The target is dynein light chain roadblock, a small subunit of the dynein motor complex, here from a bony vertebrate. Its site combines a helix bearing several charged side chains with a largely hydrophobic set of strands and nearby loops.

Target sequence: MAEVEETIKRIQSQKGVQGIIIVNAEGIPIKSTLDNSSTVQYAGNVHQLLMKARGMVRDIDPQNDLTFLRVRSKKNEIMIAPDKDYFLIVVQNPTE

Starting antibody Fv: VH: QITLKESGPTLVKPTQTLTLTCTFSGFGPLAFMLDFSWIRQPPGKALEWLASINLYGDKYYNPSLKSRLTVTKDTSKNQVVLTMTNMDPVDTATYYCARIDIDGLDYWGQGTLVTVSS VL: DIQMTQSPSSLSTSVGDRVTITCRASQDIDDDLAWYQQKPGKAPKLLIYDADKLQSGVASRFSGSGSGTDFTFTISSLQPEDVATYFCQQLDGFPWTFGQGTKLEIK

Predicted complex (target, then binder):
């Protein structure tokens, strides 16, 4: 647990990071630096998007796997790093 | 307990490709969130940064060596891999993997000496 | 590339003495500087980050100061176990670069 808290603190201290959410494979947030409402919205929507993106990558090439997903919008950028048991969501300022 | 361990060949012939593996452990279930670097040190000389890979999979290379280096990370195996092509005797060095904290390299492997000779 | 120049290249002094090592960057690197200790046959160990912040688990006799281009590493009272080579590193820009090292010995 101390290692998890230190890692979150490290990422949160990076310039432009607005928030961090760690989500389990079932789509349930297990750690968040955002309020509960935002956490639920990001976790649920990103989980659905991630499943679809993984399916698309595999449908195009069955020997391939999704390793990273980045969603850039007008107001922010959502960085999604999937893992077998968890996925990480980092919300940051938009990059120009 | 966090550990990093380098493995790979200790002797390589000139022109061959070197592949080194860094196996990391002790970071728990969130190890995929970690950033790593490869650094080398020729005997009796200064440290030289080679490559880094962050949690997003972005890769950074020393420009003087960029055409020869590839770094990858496989979190399912807890491994970071460095490949360096066209090895030369001047590349003889101890090779380290290290974890990047934003402010420094806070965990280092023990290092592995790679000798390049004909 | 940002060059890091350390001085002195070697230093021999007595237990209990104050040790000062300097590191100069070829351009302004703010406080993005780390100091490492390396004993023979061992990997470097991080001592100081952000120029003046002590890494967790590191003895309080070690300290750092400076910003911009001129940085100083200090051991307030040298101990026998501090015999090592010390390196600075800038982390302001790629490629990250290290000083050539200062070999510290006891008289």
């Amino acid at each position: 647990m101390a290692e998890v808290e230190e890692t979150i603190k490290r990422i949160q201290s990076q310039k432009g990071v607005q928030g961090i959410i760690i989500v389990n494979a079932e789509g349930i947030p297990i750690k968040s630096t955002l309020d509960n409402s935002s956490t639920v919205q990001y976790a649920g929507n990103v989980h659905q998007l991630l499943m679809k993106a993984r399916g698309m990558v595999r449908d195009i090439d069955p020997q391939n796997d999704l390793t990273f997903l980045r969603v850039r919008s007008k107001k922010n950028e959502i960085m999604i790093a999937p893992d077998k048991d968890y996925f990480l969501i980092v919300v940051q300022n938009p990059t120009e | 307990q966090i550990t990093l361990k380098e493995s790979g060949p200790t002797l390589v012939k000139p022109t061959q490709t070197l592949t080194l593996t860094c196996t990391f452990s002790g970071f728990g279930p969130l190890a995929f969130m970690l950033d790593f670097s490869w650094i080398r040190q020729p005997p009796g000389k200064a440290l030289e940064w080679l490559a880094s890979i962050n949690l997003y999979g972005d890769k950074y290379y020393n420009p003087s060596l960029k055409s020869r280096l590839t770094v990858t990370k496989d979190t399912s195996k807890n491994q970071v891999v460095l490949t360096m092509t066209n090895m030369d005797p001047v590349d003889t060095a101890t090779y380290y993997c290290a974890r990047i904290d934003i402010d420094g390299l806070d965990y280092w492997g023990q290092g592995t000496l790679v000798t390049v000779s004909s | 590339d940002i060059q890091m120049t350390q001085s002195p290249s070697s230093l021999s002094t007595s237990v209990g003495d104050r040790v000062t090592i300097t590191c100069r960057a070829s351009q302004d690197i703010d406080d993005d500087l780390a100091w490492y200790q390396q004993k023979p046959g061992k990997a470097p160990k991080l001592l100081i980050y952000d120029a003046d912040k002590l890494q967790s688990g590191v003895a309080s006799r070690f300290s750092g100061s400076g910003s911009g281009t001129d940085f100083t590493f200090t051991i307030s009272s040298l101990q026998p176990e501090d015999v090592a080579t010390y390196f600075c590193q800038q982390l302001d820009g790629f490629p990250w670069t290290f000083g050539q090292g200062t070999k510290l010995e006891i008289k």

Numbering runs sequentially along each chain, VH and VL separately, rather than by an antibody scheme. All structures and binding effects here are computed, so experiments might show something different.

At the start, VH Pro29, Leu30, Phe32 and Met33 in CDR-H1 cover a target patch that includes Ile22, Tyr86 and Leu88, while VH Asp35 pairs with target Arg10. CDR-H2 lies against target Ile11, Phe68, Met79 and Val90, and CDR-H3 meets target Gln14.

## Variant 1

Q: What does VH D58Y do in CDR-H2?

A: The modelled interface improves greatly, and this variant becomes the current lead. VH Asp58 only grazes target Arg70, whereas tyrosine hydrogen-bonds to it and rests against target Phe68. An aromatic ring with a polar tip seems to suit these neighbors better than a charge that hardly reaches its partner.

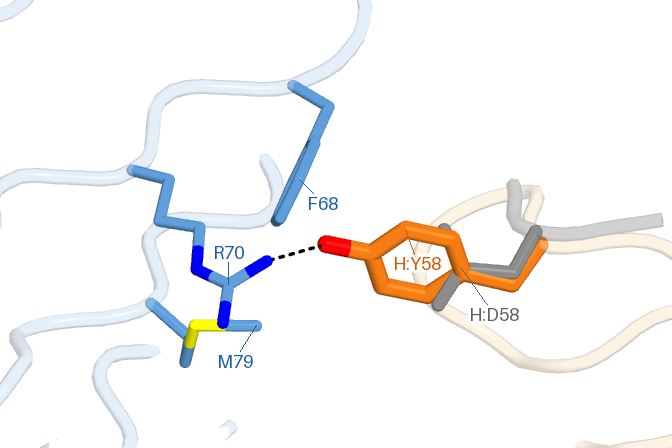
VH D58Y near target Phe68, Arg70 and Met79, with the old side chain gray, the new one orange and target residues blue. The close-ups each come from a single predicted structure, whose polar contacts are dashed; some don't hold up in repeat predictions, and the text doesn't count them.

## Variant 2

Q: How does VH L55V, a shorter side chain in CDR-H2, fare?

A: It is predicted to be tolerated, with no real change, so the current lead stays. VH Leu55 lightly touches target Ile11, Ala81 and Leu88, while valine settles against Leu88. Either aliphatic side chain appears adequate for this hydrophobic spot.

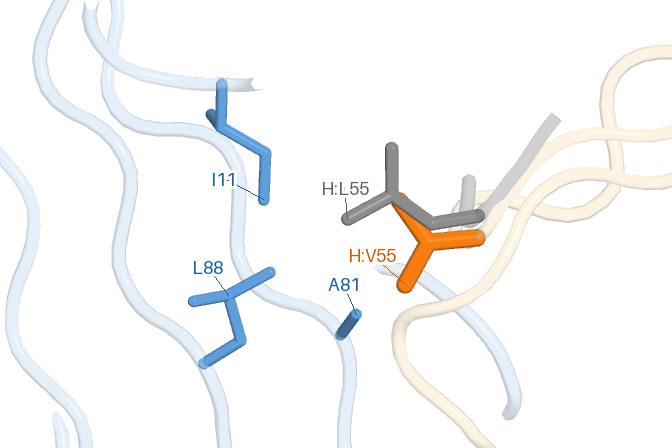
VH L55V beside target Ile11, Ala81 and Leu88.

## Variant 3

Q: What happens when VH M33Y adds a ring to CDR-H1?

A: The mutation is computed to be strongly unfavorable. VH Met33 fits against target Thr7, Ile22 and Leu88. Tyrosine keeps Leu88 but trades the others for Ala81, and hydrogen-bonds to the target backbone at Ala81 and Asp83. Meanwhile VH Phe32 loses target Ala81, Tyr86 and Leu88, suggesting that the new ring crowds out its neighbor.

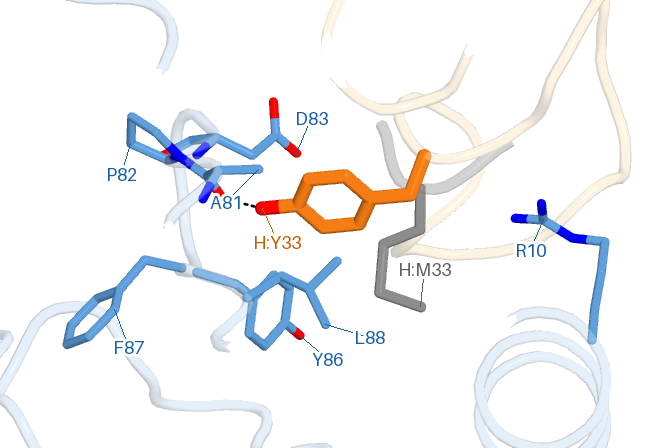
VH M33Y among target residues including Arg10, Ala81, Asp83 and Leu88.

## Variant 4

Q: What follows from VH Y56F, which removes a hydroxyl in CDR-H2?

A: This variant is a much poorer predicted binder. Like VH Tyr56, phenylalanine contacts target Phe68 and Met79, and it adds Ala81 and Val90. Elsewhere, target Glu6 loses both its salt bridge to VH Arg99 and its proximity to the like-charged VH Asp106. These mixed changes do not explain so large a drop.

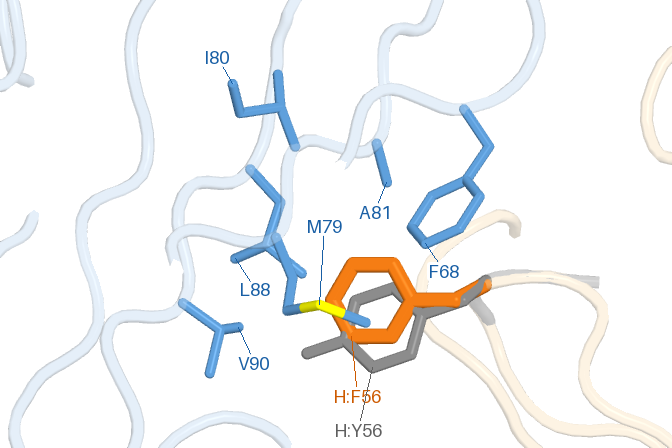
VH Y56F with target residues including Phe68, Met79, Ala81 and Val90.

## Variant 5

Q: Does lengthening an acid in CDR-H3, through VH D101E, matter?

A: The change is predicted to be harmless but brings no gain, and it is not kept. VH Asp101 sits near the negatively charged target Glu6, and so does glutamate, presumably leaving the repulsion in place. The VH Arg99 salt bridge to Glu6 disappears here too, without an evident net cost.

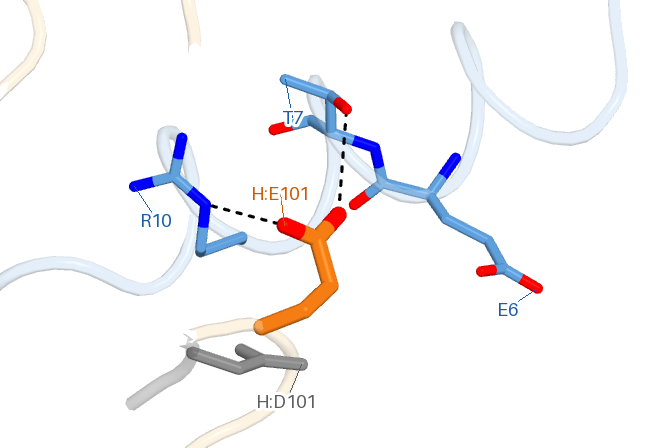
VH D101E near target Glu6, Thr7 and Arg10.

## Variant 6

Q: How does the interface respond to VH F32H in CDR-H1?

A: The modelled interface deteriorates sharply. VH Phe32 lies against target Ala81, Asp83, Tyr86 and Leu88. The histidine variant cannot be placed reliably, so its contacts are unknown. A smaller, more polar ring is probably a poor match for this mostly nonpolar surface.

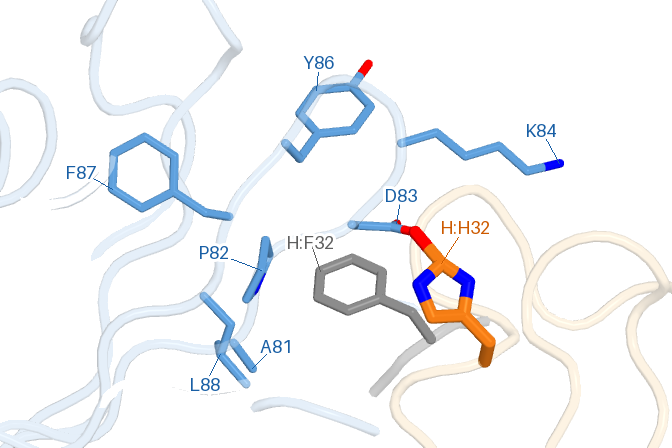
VH F32H amid target residues including Ala81, Asp83, Tyr86 and Leu88.

## Variant 7

Q: What if VH L55E puts a charge into CDR-H2?

A: It is predicted to be very damaging. VH Leu55 only brushes target Ile11, Ala81 and Leu88, yet with glutamate the model finds no dependable binding arrangement. Since valine is tolerated, the likely problem is burying a charge among hydrophobic residues.

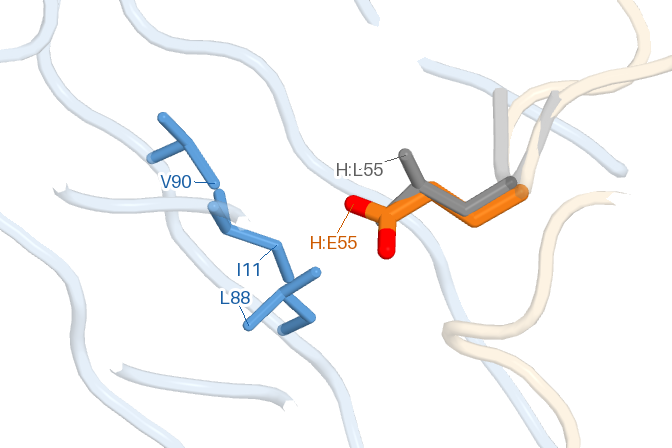
VH L55E, laid onto the earlier design's pose, with target Ile11, Leu88 and Val90.

## Variant 8

Q: What is the effect of VH D35E in CDR-H1?

A: The result is a poorer predicted binder. In the current lead, VH Asp35 just reaches target Gln14, while glutamate lies along target Arg10 and forms a salt bridge with it. However, VH Phe32 loses target Ala81, and VH Thr75 loses its hydrogen bond to target Asp83. The longer acid may gain its partner by shifting the surrounding fit.

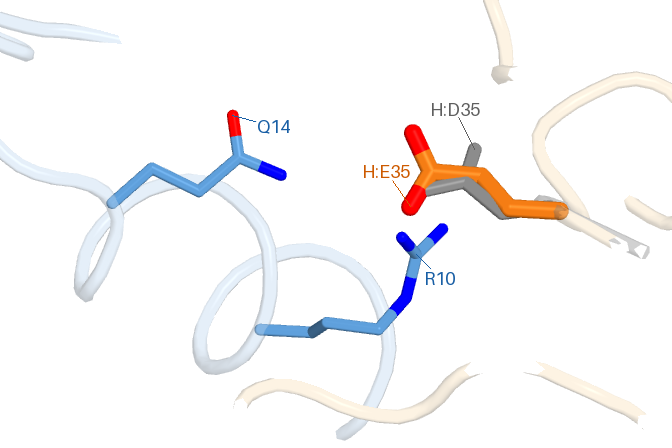
VH D35E beside target Arg10 and Gln14.

## Variant 9

Q: Where does VH I102V, in CDR-H3, leave the design?

A: It is computed to be neutral, and the current lead is retained. VH Ile102 skims target Arg10, Ser13 and Gln14, and valine skims only Arg10. With such light contact, the missing methyl group probably has little to contribute.

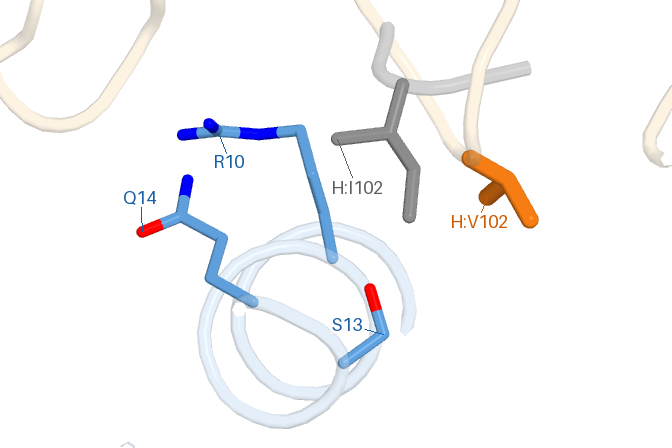
VH I102V near target Arg10, Ser13 and Gln14.

## Variant 10

Q: What if VH L34E puts a charge into CDR-H1?

A: The mutation is predicted to be advantageous and joins D58Y in the current lead. VH Leu34 makes only glancing contact with target Thr7 and Arg10, whereas glutamate rests on Thr7 and hydrogen-bonds to it. This polar part of the helix plausibly suits a carboxylate, enough to outweigh losing the links from VH Thr75 to target Asp83 and VH Arg99 to target Glu6.

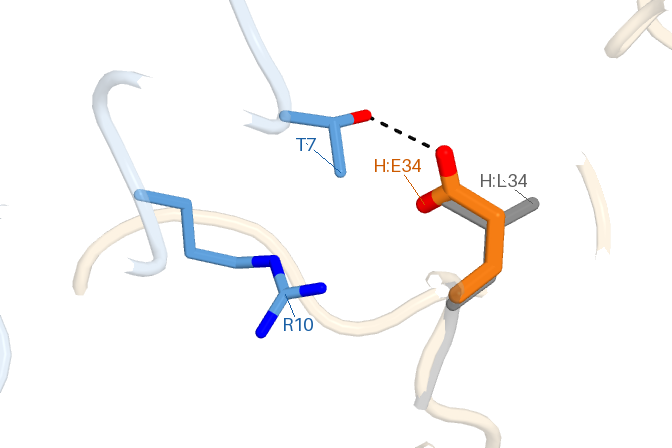
VH L34E next to target Thr7 and Arg10.

## Variant 11

Q: How does a larger side chain in CDR-H3, VH I100W, perform?

A: It is predicted to be highly harmful. VH Ile100 hardly meets target Arg10, and tryptophan makes no consistent target contact, while VH Phe32 loses target Phe87. Direct contacts explain little here, though the bulky ring may disturb the antibody's own loop packing.

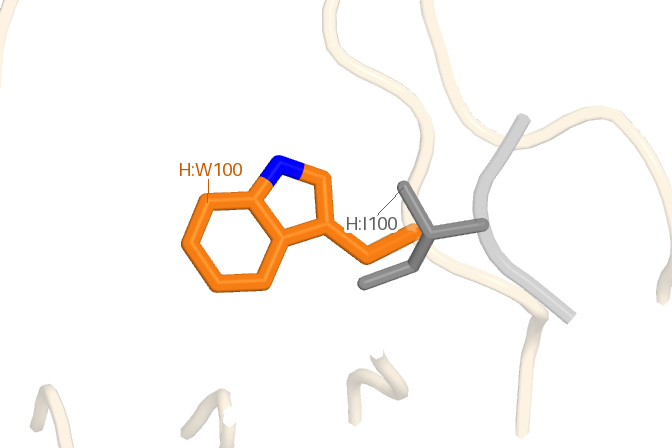
VH I100W, with no target residue close enough to be drawn.

## Variant 12

Q: What comes of VH M33I, a branched replacement in CDR-H1?

A: The modelled interface deteriorates greatly. Isoleucine preserves methionine's contacts with target Thr7 and Leu88 and the backbone hydrogen bond to target Arg10, but misses target Ile22. VH Asp35 also stops packing against Arg10. Tyrosine at VH position 33 loses Ile22 as well, so methionine's long, flexible reach may be what matters.

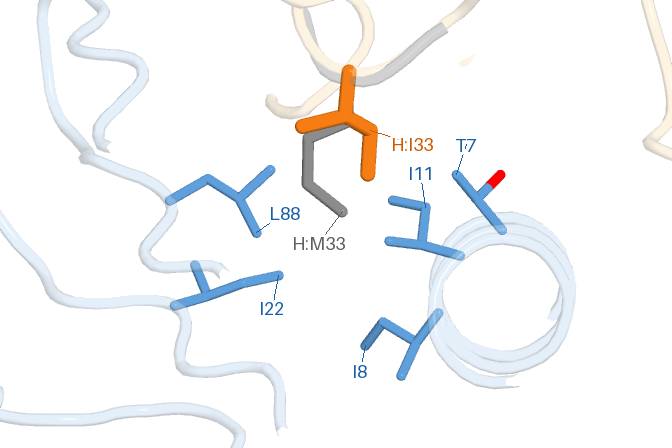
VH M33I among target Thr7, Ile8, Ile11, Ile22 and Leu88.

## Variant 13

Q: What does exchanging an acid for an amide, VH D101N, do in CDR-H3?

A: It gives a better predicted binder, which becomes the current lead. VH Asp101 faces target Glu6 with a like charge, but asparagine hydrogen-bonds to it. The VH Arg99 salt bridge to Glu6 returns, although VH Asp106 also comes close again. Because glutamate at position 101 makes no difference, replacing the charge with a hydrogen-bond donor is the likely benefit.

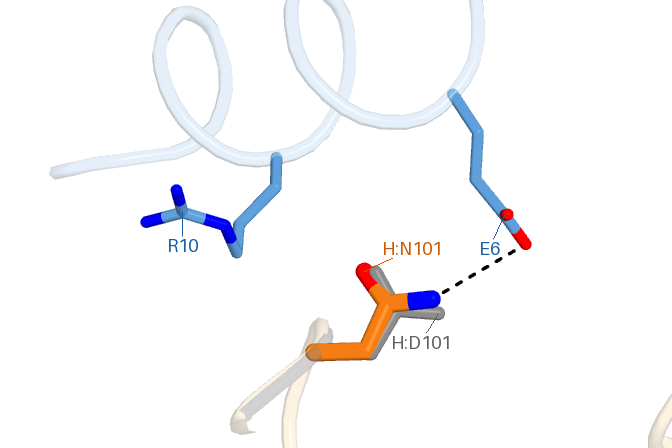
VH D101N beside target Glu6 and Arg10.

## Variant 14

Q: How does VH Y56L, an aliphatic substitution in CDR-H2, compare?

A: It is computed to be very unfavorable. VH Tyr56 covers target Phe68, Met79 and Ala81, while the leucine variant's placement is too uncertain to read contacts from. Phenylalanine also fares badly, so hydrophobicity alone seems insufficient, and both ring and hydroxyl may matter.

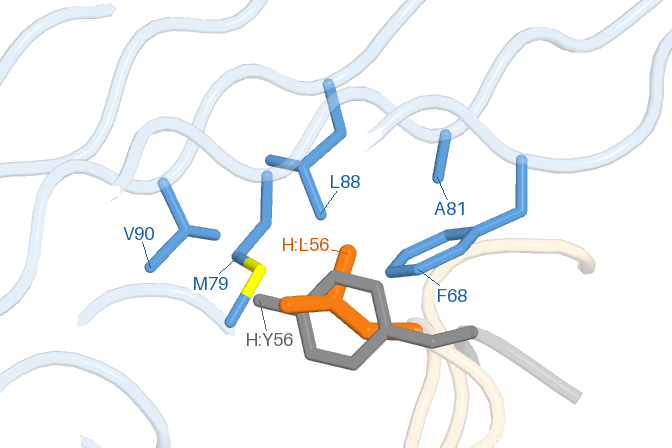
VH Y56L with target Phe68, Met79, Ala81, Leu88 and Val90.

## Variant 15

Q: What results when VH I100D adds an acid to CDR-H3?

A: This mutation is predicted to be severely damaging. Aspartate, like isoleucine, scarcely reaches target Arg10. VH Glu34 gains a salt bridge to Arg10 but loses its packing against target Thr7, and VH Leu55 loses target Ile11. Together with the tryptophan result, this suggests that VH Ile100 helps position the binding loops.

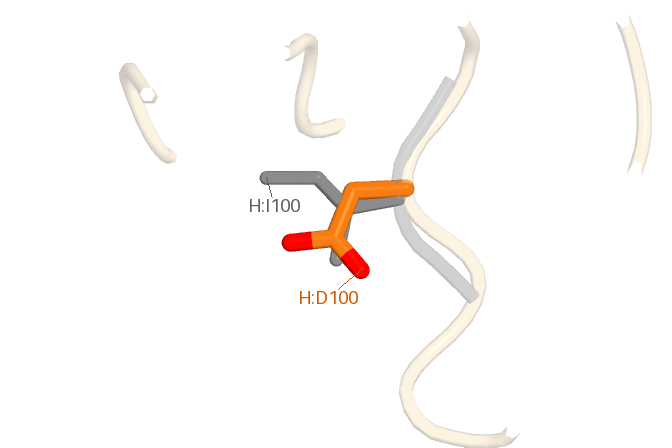
VH I100D, with no target residue near enough to appear.

## The final design

The best design overall carries VH D58Y/L34E/D101N with VL unchanged. It is a far better predicted binder than the start, and its interface is modelled with confidence.

Final sequences: VH: QITLKESGPTLVKPTQTLTLTCTFSGFGPLAFMEDFSWIRQPPGKALEWLASINLYGYKYYNPSLKSRLTVTKDTSKNQVVLTMTNMDPVDTATYYCARINIDGLDYWGQGTLVTVSS VL: DIQMTQSPSSLSTSVGDRVTITCRASQDIDDDLAWYQQKPGKAPKLLIYDADKLQSGVASRFSGSGSGTDFTFTISSLQPEDVATYFCQQLDGFPWTFGQGTKLEIK

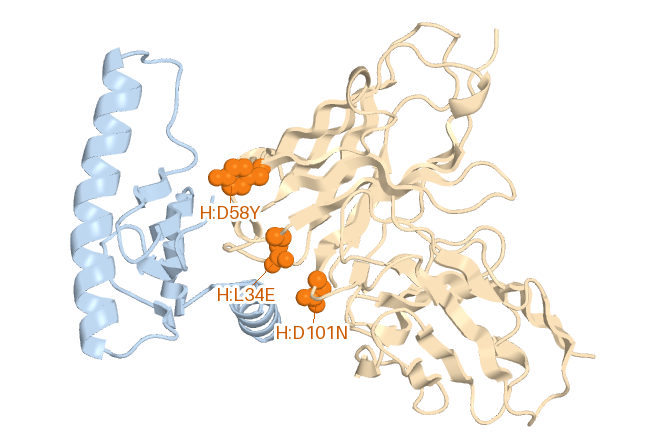
The whole final complex, with the target pale blue, the binder pale orange and the side chains that differ from the start as orange spheres.

## What this target wants

The predictions favor a hydrophobic core supplied by VH. Its Pro29, Leu30, Phe32 and Met33 cover the patch around target Ile22, Tyr86 and Leu88, with phenylalanine preferred at 32 and flexible methionine at 33. In CDR-H2, they favor leucine or valine at 55 and tyrosines at 56 and 58, both against target Phe68, with the latter also hydrogen-bonding to target Arg70.

Along the helix, they favor matched polar groups: VH Glu34 for target Thr7, the short VH Asp35 for target Arg10, and neutral VH Asn101 for target Glu6. VH position 102 accepts isoleucine or valine, while 100 does best as isoleucine despite making little contact.

In VH, the predictions argue against a polar ring at 32, a bulky or branched residue at 33, a longer acid at 35, an acid at 55 or 101, phenylalanine or leucine at 56, and tryptophan or aspartate at 100.